Engineer: The target is an MSF1 domain-containing protein from Magnaporthaceae: MKVFSNTETFNYSWEEVSTANWLKYCPWNDKSTHVIAVDTLSRSIDEASGMLRTERLITCRQSAPEWVRKLLGASNSDNYVFEVSYVDPTSRTVTMVSQNLTWSNLINVQETVVYKPLNDHQTQFVQDAKITALCGGWQRIRNSIEDALVTRFRENAVKGREGFECVLAMSRRAFAEERARQVTMPQ

The starting minibinder has 66 residues: MNFIELAKEVIKLANELQEQGKKDPEDYAELQLFRSVVLEAAGKHEEGYKMLKKAKEEAKEEVKRQ

Here is the predicted structure of the unmutated complex.
């Protein structure tokens, strides 16, 4: 098992970050082009916690290196990821937990992302991913597969950060324009 | 209205929009519905409710357009 960890700070409020999180997969975000489709499967209240729970199926372009795919005997099919997200009003956090569905008998990839407020103007982003090769064969081969996937995770995190910053900036601009129109419209 | 009550309304409206083919995350109505949940969770109850009320009115107008 290999672990990727990343902590970042966004100079945006928790409300801004949480709202923009719903837009991170939009077509105009050119830094998330590996995502082909996002399908919301369900929305519900988690009775145990009182949180808003959302389930999504994410379809991604296969990002594993060709040598990994061939070594595992896997098809060139798209990669399917199951995501569960929570909005917690008590702790003021958004949490996302993701699990690969494609090749789940060969590789286990679990990602956890948390957005939480640092203060009124800043939000902390905490990302952890656990990658375990479950395939047969030698330990060195499993370690090499895990290392290659950690490297892919690191590369995608950089692009994802850049794309999300663009979403945040556009969202802030749009809401500022909306607020200005509301001030000039008497009711 | 508390977080749970507001979130249930958002779920209902978001599911209705999705059934009408409004699945894209960039759809303005769905974004405003989720923004109302986030505002309520942040303790901005009046802003959250106003946002929900506006999104409900927009959803009703969308249904009438046939």
């Amino acid at each position: 098992m290999k672990v990727f960890s990343n902590t970042e700070t966004f100079n945006y409020s928790w409300e801004e970050v949480s709202t923009a999180n719903w837009l991170k997969y939009c077509p105009w975000n050119d830094k998330s082009t590996h995502v082909i489709a996002v399908d919301t499967l369900s929305r519900s209240i988690d009775e145990a916690s009182g949180m808003l729970r959302t389930e999504r199926l994410i379809t991604c372009r296969q990002s594993a290196p060709e040598w990994v795919r061939k070594l595992l005997g896997a098809s060139n099919s798209d990669n399917y990821v199951f995501e569960v997200s929570y909005v917690d009003p008590t702790s003021r956090t958004v949490t996302m937990v993701s699990q690969n569905l494609t090749w789940s008998n060969l590789i286990n990839v679990q990602e956890t992302v948390v957005y939480k407020p640092l203060n009124d103007h800043q939000t902390q982003f905490v990302q952890d991913a656990k990658i375990t090769a479950l395939c047969g064969g030698w330990q060195r081969i499993r370690n090499s597969i895990e290392d290659a996937l950690v490297t892919r995770f690191r590369e995608n995190a950089v692009k994802g950060r850049e794309g999300f910053e663009c979403v945040l900036a556009m969202s802030r601009r749009a809401f500022a324009e909306e607020r200005a129109r509301q001030v000039t419209m008497p009711q | 209205m508390n977080f749970i009550e507001l979130a249930k309304e958002v779920i209902k409206l978001a599911n209705e929009l999705q059934e009408q083919g409004k699945k894209d995350p960039e759809d303005y109505a769905e974004l405003q519905l989720f923004r109302s949940v986030v505002l309520e969770a942040a303790g901005k109850h009046e802003e959250g409710y106003k946002m929900l009320k506006k999104a409900k009115e927009e959803a009703k107008e969308e249904v009438k357009r046939q």

Where does it sit?

Analyst: Its first helix lies along the target strand carrying Arg43. Its second covers target Trp14, Thr19, Trp22, Leu52 and Val87, with Glu15 and Glu178 at the rim. All structures and binding outcomes here are computational estimates, not measurements.

Engineer: Binder Asn15 hydrogen-bonds to target Arg43, and binder Phe34 rests on target Thr19, Trp22 and Val87. Do N15Y and F34Y give the target a stronger partner?

Analyst: Yes, a stronger predicted partner, which becomes the current lead. Tyr15 lies against target Arg43 and hydrogen-bonds to its backbone, while Tyr34 keeps the ring contacts and bonds to the backbone of target Ser18. Combining packing with hydrogen bonding probably helps, though neither swap can be credited alone.

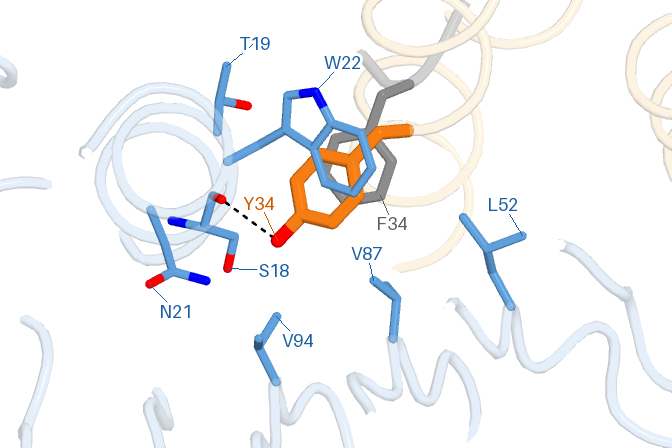
F34Y, with the old side chain gray, the new one orange, and target residues including Ser18, Trp22 and Val87 blue. These views use one predicted model apiece and draw its polar contacts as dashes; the text counts only contacts that most of the models share.

Engineer: Binder Leu31 touches target Leu23, while binder Lys50, in the third helix, has no steady contact. Do L31F and K50R leave binding intact?

Analyst: Yes, and predicted binding improves, so both carry forward. Phe31 reaches target Thr19, Trp22, Leu23 and Phe175, whereas Arg50 only grazes target Gln182. The ring plausibly fills a hydrophobic hollow better, although its effect is not isolated.

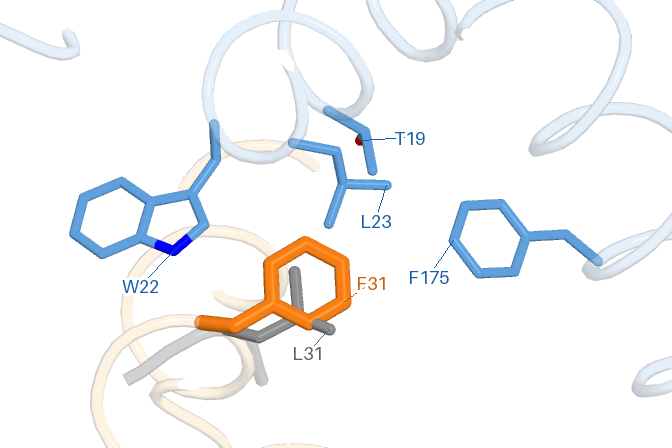
L31F among target Thr19, Trp22, Leu23 and Phe175.

Engineer: Binder Tyr15 meets target Ser42 and Arg43, and binder Leu33 meets target Leu52. Is binding diminished with Y15F and L33W?

Analyst: Yes, greatly diminished in the prediction, so the current lead stays. Phe15 has no steady contact, and although Trp33 reaches target Arg43 and Leu52, binder Ile11 and Ala14 lose that arginine. The missing hydroxyl or the added bulk may loosen the first helix.

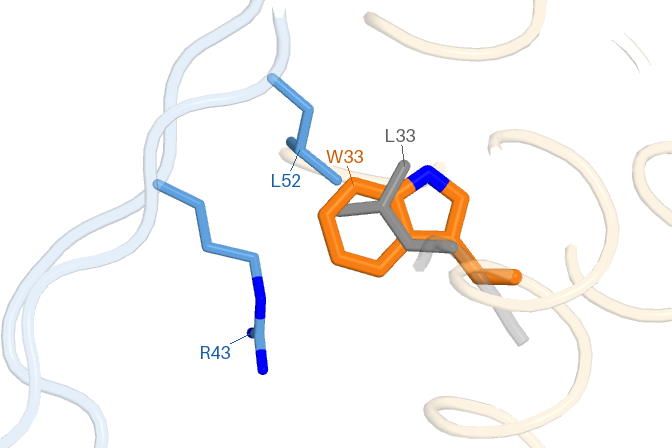
L33W beside target Arg43 and Leu52.

Engineer: Y15Q replaces that same tyrosine, and V38F replaces a valine nestled against target Trp14, Glu15, Ser18 and Val87. Is this candidate a stronger partner?

Analyst: No, it is predicted to be far weaker. Gln15 merely brushes target Arg43, and Phe38 gains target Thr19 but loses Trp14 and Glu15. Glutamine lacks the ring's packing surface, and phenylalanine may be too large for the valine's niche.

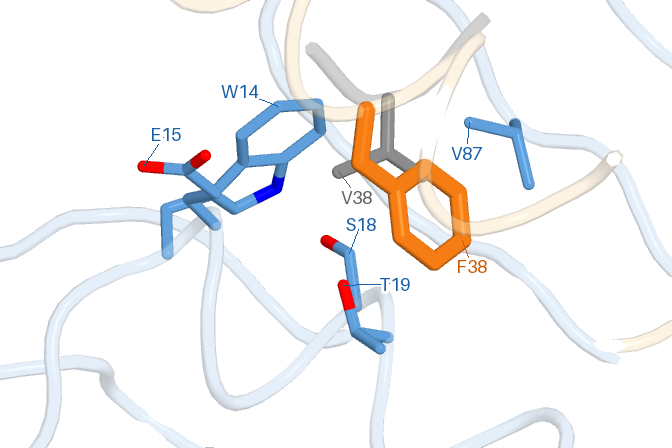
V38F with target Trp14, Glu15, Ser18, Thr19 and Val87.

Engineer: Binder Asp27, in a loop, has no steady partner, and binder Leu39 leans on target Glu15. Do D27R and L39P preserve binding?

Analyst: No, they severely impair modelled binding. No reliable bound arrangement emerges, so contacts cannot explain it. Proline lacks the backbone amide hydrogen a helix relies on and may disrupt the second helix.

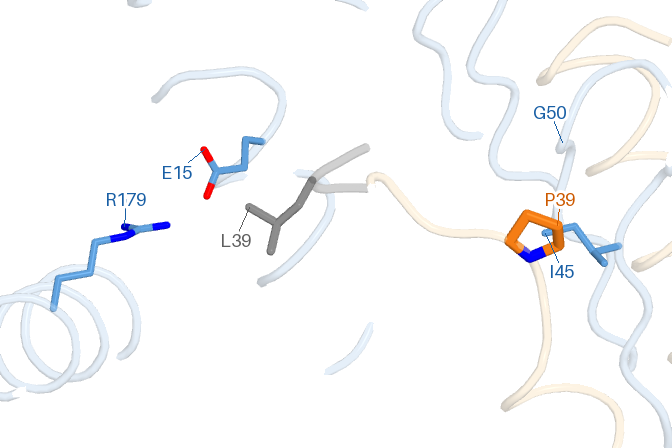
L39P laid onto the earlier design's pose, with target residues including Glu15 and Arg179.

Engineer: Binder Ile4 touches target Glu47 and Gly50. Binder Arg35 lies on target Thr19 and Phe175 and forms a salt bridge with Glu178. Do I4L and R35Y diminish binding?

Analyst: Yes, computed binding falls sharply. Leu4 now touches target Ile45 and Glu47. Tyr35 keeps the arginine's packing but cannot form its salt bridge, which may account for part of the loss.

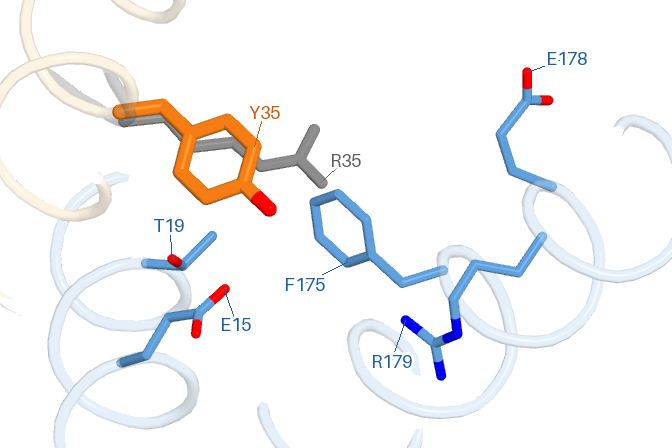
R35Y near target Thr19, Phe175 and Glu178.

Engineer: Binder Ala41 sits against target Trp14 and Pro89, its backbone hydrogen-bonded to target Arg92. Does A41M, together with L33W at the leucine touching target Leu52, make a stronger partner?

Analyst: No, a far weaker one is predicted. The candidate cannot be placed confidently, leaving its contacts unknown. Both swaps enlarge side chains already touching the target, so crowding is plausible.

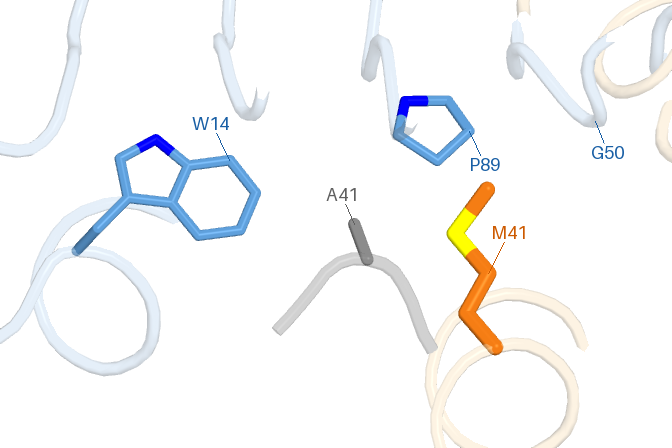
A41M laid onto the earlier design's pose, beside target Trp14, Gly50 and Pro89.

Engineer: Binder Lys23, in a loop, forms a salt bridge with target Asp39. Does binding survive K23E, with A41P at that same alanine?

Analyst: No, predicted binding is badly impaired, with no trustworthy pose to inspect. Glutamate could repel target Asp39, and proline could distort the end of the binder's second helix.

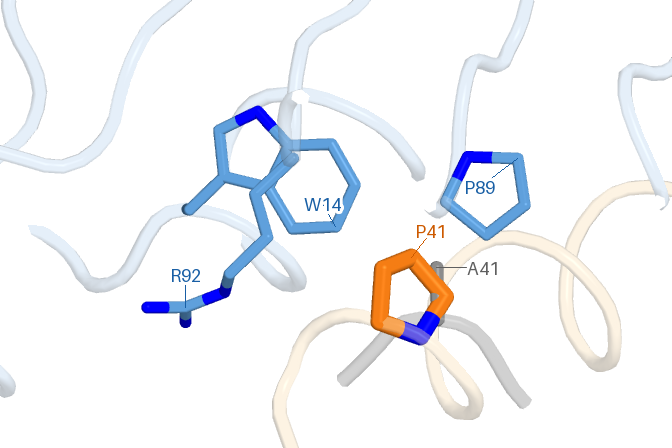
A41P with target Trp14, Pro89 and Arg92.

Engineer: Binder Val38 and Ala41 both contact target Trp14. Is binding diminished in the V38T and A41W candidate?

Analyst: Yes, heavily, according to the prediction. Thr38 loses target Val87. Trp41 keeps target Pro89 and bonds to the backbone of Gly50, but gives up Trp14 and Arg92. This patch seems to prefer compact nonpolar side chains.

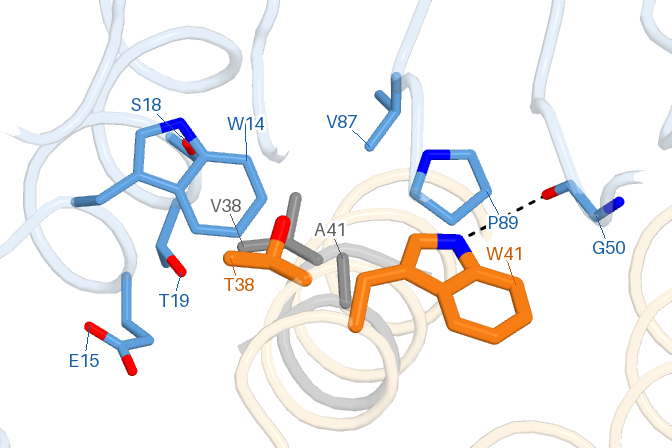
V38T and A41W amid target residues including Trp14, Gly50, Val87 and Pro89.

Engineer: Binder Tyr34 bonds to target Ser18 and touches Trp22, Leu52 and Val87, while binder Ala42 meets target Trp14 and Glu15. Could you check whether Y34F and A42Y make a stronger partner?

Analyst: They make a much weaker predicted one. Tyr42 adds contact with target Arg92 and a bond to the backbone of Glu15, but Phe34 loses the Ser18 bond, and binder Ala14 and Gln18 release target Arg43. The gains apparently fail to offset those losses.

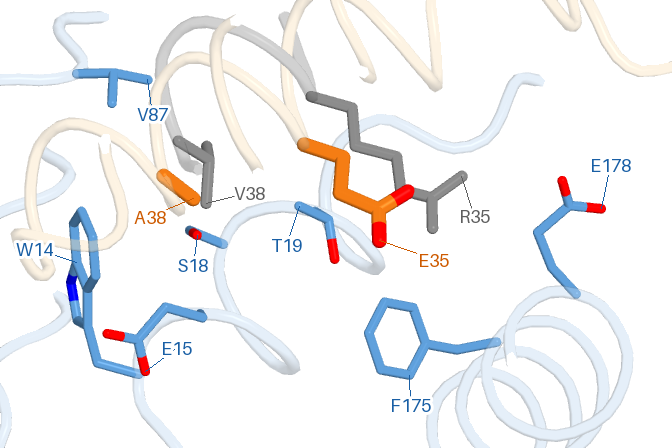
V38A and R35E with target residues including Trp14, Val87 and Glu178.

Engineer: Before going on, consider R35E and V38A, which replace the binder arginine paired with target Glu178 and the valine against target Trp14 and Val87. Do they leave binding intact?

Analyst: No, modelled binding is far worse, and no dependable placement emerges. Reversing the charge may repel target Glu178, while alanine may leave a gap.

Engineer: Binder Leu33 rests on target Leu52, and binder Arg50 skims target Gln182. Do L33F and R50W diminish binding?

Analyst: Yes, a large drop is predicted, with the pose too uncertain to read. Every candidate with an aromatic residue at binder position 33 fares badly, suggesting limited room, though each carries a second swap.

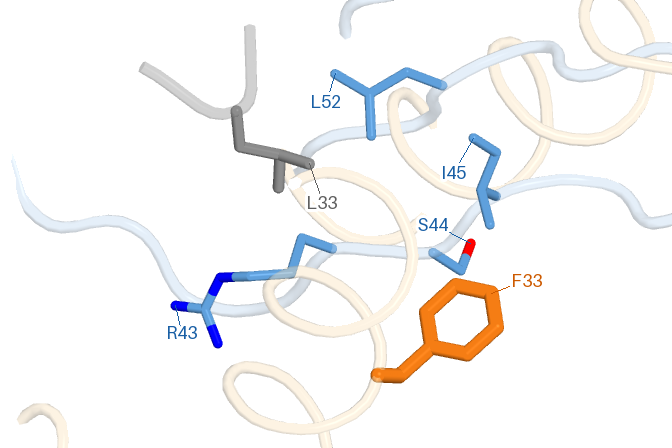
L33F laid onto the earlier design's pose, near target Arg43, Ile45 and Leu52.

Engineer: Returning to Y34F and A42Y, what happens to the ring's packing at binder position 34?

Analyst: Phe34 still touches target Ser18, Trp22 and Val87, but trades Leu52 for Thr19. The hydroxyl may help position the ring.

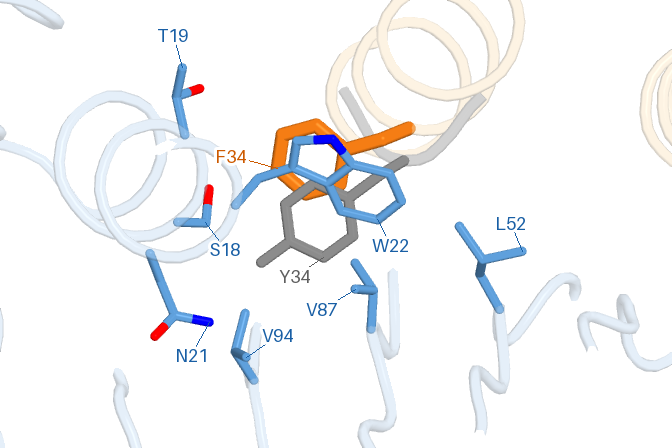
Y34F among target Ser18, Thr19, Trp22, Leu52 and Val87.

Engineer: Binder Ala14 touches target Arg43, and binder Val37 touches target Leu52 and Val87. Do A14G and V37E give a stronger partner?

Analyst: No, a far weaker one is expected. Gly14 hardly reaches the arginine, and Glu37 keeps the valine's neighbours. Glycine may destabilize the helix, and a charge against nonpolar residues is probably costly.

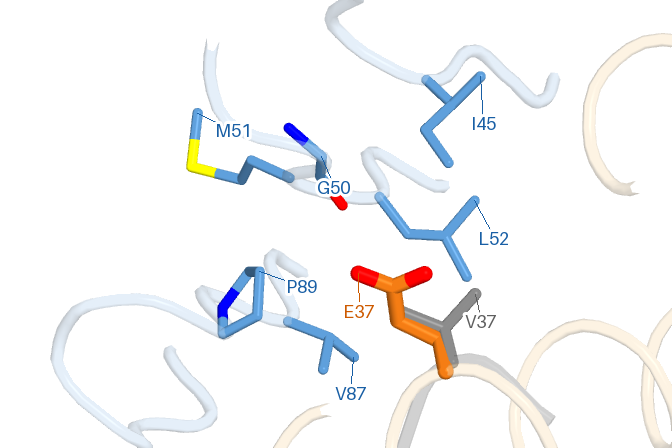
V37E with target residues including Leu52 and Val87.

Engineer: Binder Phe31 and Tyr34 both lie against target Trp22 and its neighbours. Do F31Y and Y34E leave binding intact?

Analyst: No, they greatly impair predicted binding. Tyr31 retains only target Leu23. Glu34 forms salt bridges with target Arg43 and Arg56 but loses Ser18 and Val87. The charge pairs seemingly cannot replace the aromatic packing.

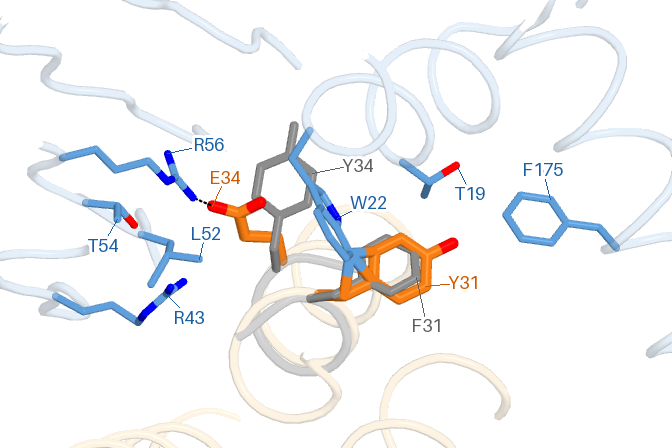
Y34E and F31Y near target Trp22, Arg43, Arg56 and Phe175.

Engineer: Binder Glu30 touches target Trp22, Thr40 and Arg43, forming a salt bridge with the last. Binder Gly48 has no steady contact. Is binding diminished with E30D and G48A?

Analyst: No, predicted binding is enhanced, and this becomes the current lead. The shorter Asp30 keeps the salt bridge and its contacts with target Trp22 and Thr40, while Ala48 stays off the interface. Contacts do not explain the gain, although alanine may steady the third helix.

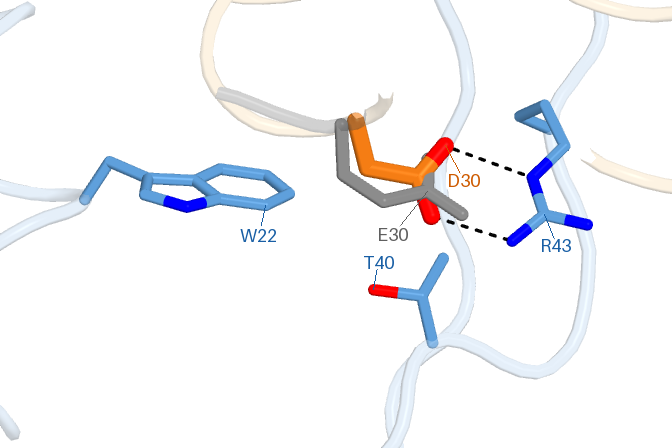
E30D beside target Trp22, Thr40 and Arg43.

Engineer: Which design is best overall?

Analyst: The one carrying N15Y, E30D, L31F, F34Y, G48A and K50R, with a confidently modelled interface and far better predicted binding than the start: MNFIELAKEVIKLAYELQEQGKKDPEDYADFQLYRSVVLEAAGKHEEAYRMLKKAKEEAKEEVKRQ

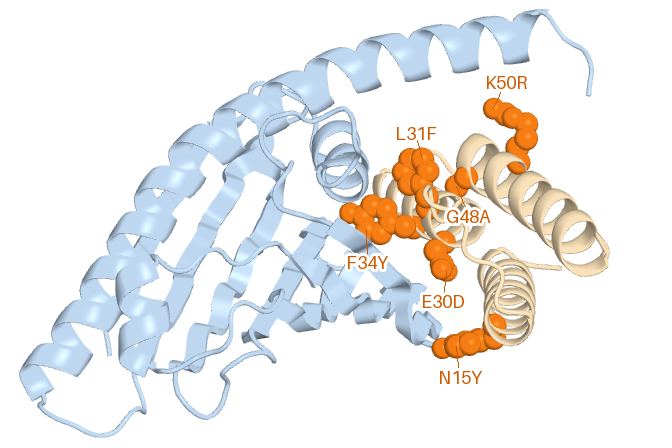
The final complex, with the target pale blue, the binder pale orange, and side chains that differ from the start as orange spheres.

Engineer: What does this target want from a binder?

Analyst: Since swaps come in pairs, preferences at single positions are inferences. The predictions favor tyrosines at binder positions 15 and 34, bonding to the backbones of target Arg43 and Ser18, and phenylalanine at 31 against target Trp22 and Leu23. They favor modest nonpolar side chains at binder Leu33, Val37, Val38 and Ala41, and complementary charges, with binder Lys23, Asp30 and Arg35 facing target Asp39, Arg43 and Glu178 respectively. They disfavor extra bulk at binder positions 33, 38 and 41, acids at 34 and 37, reversed charges at 23 and 35, and new prolines or glycines in the contacting helices.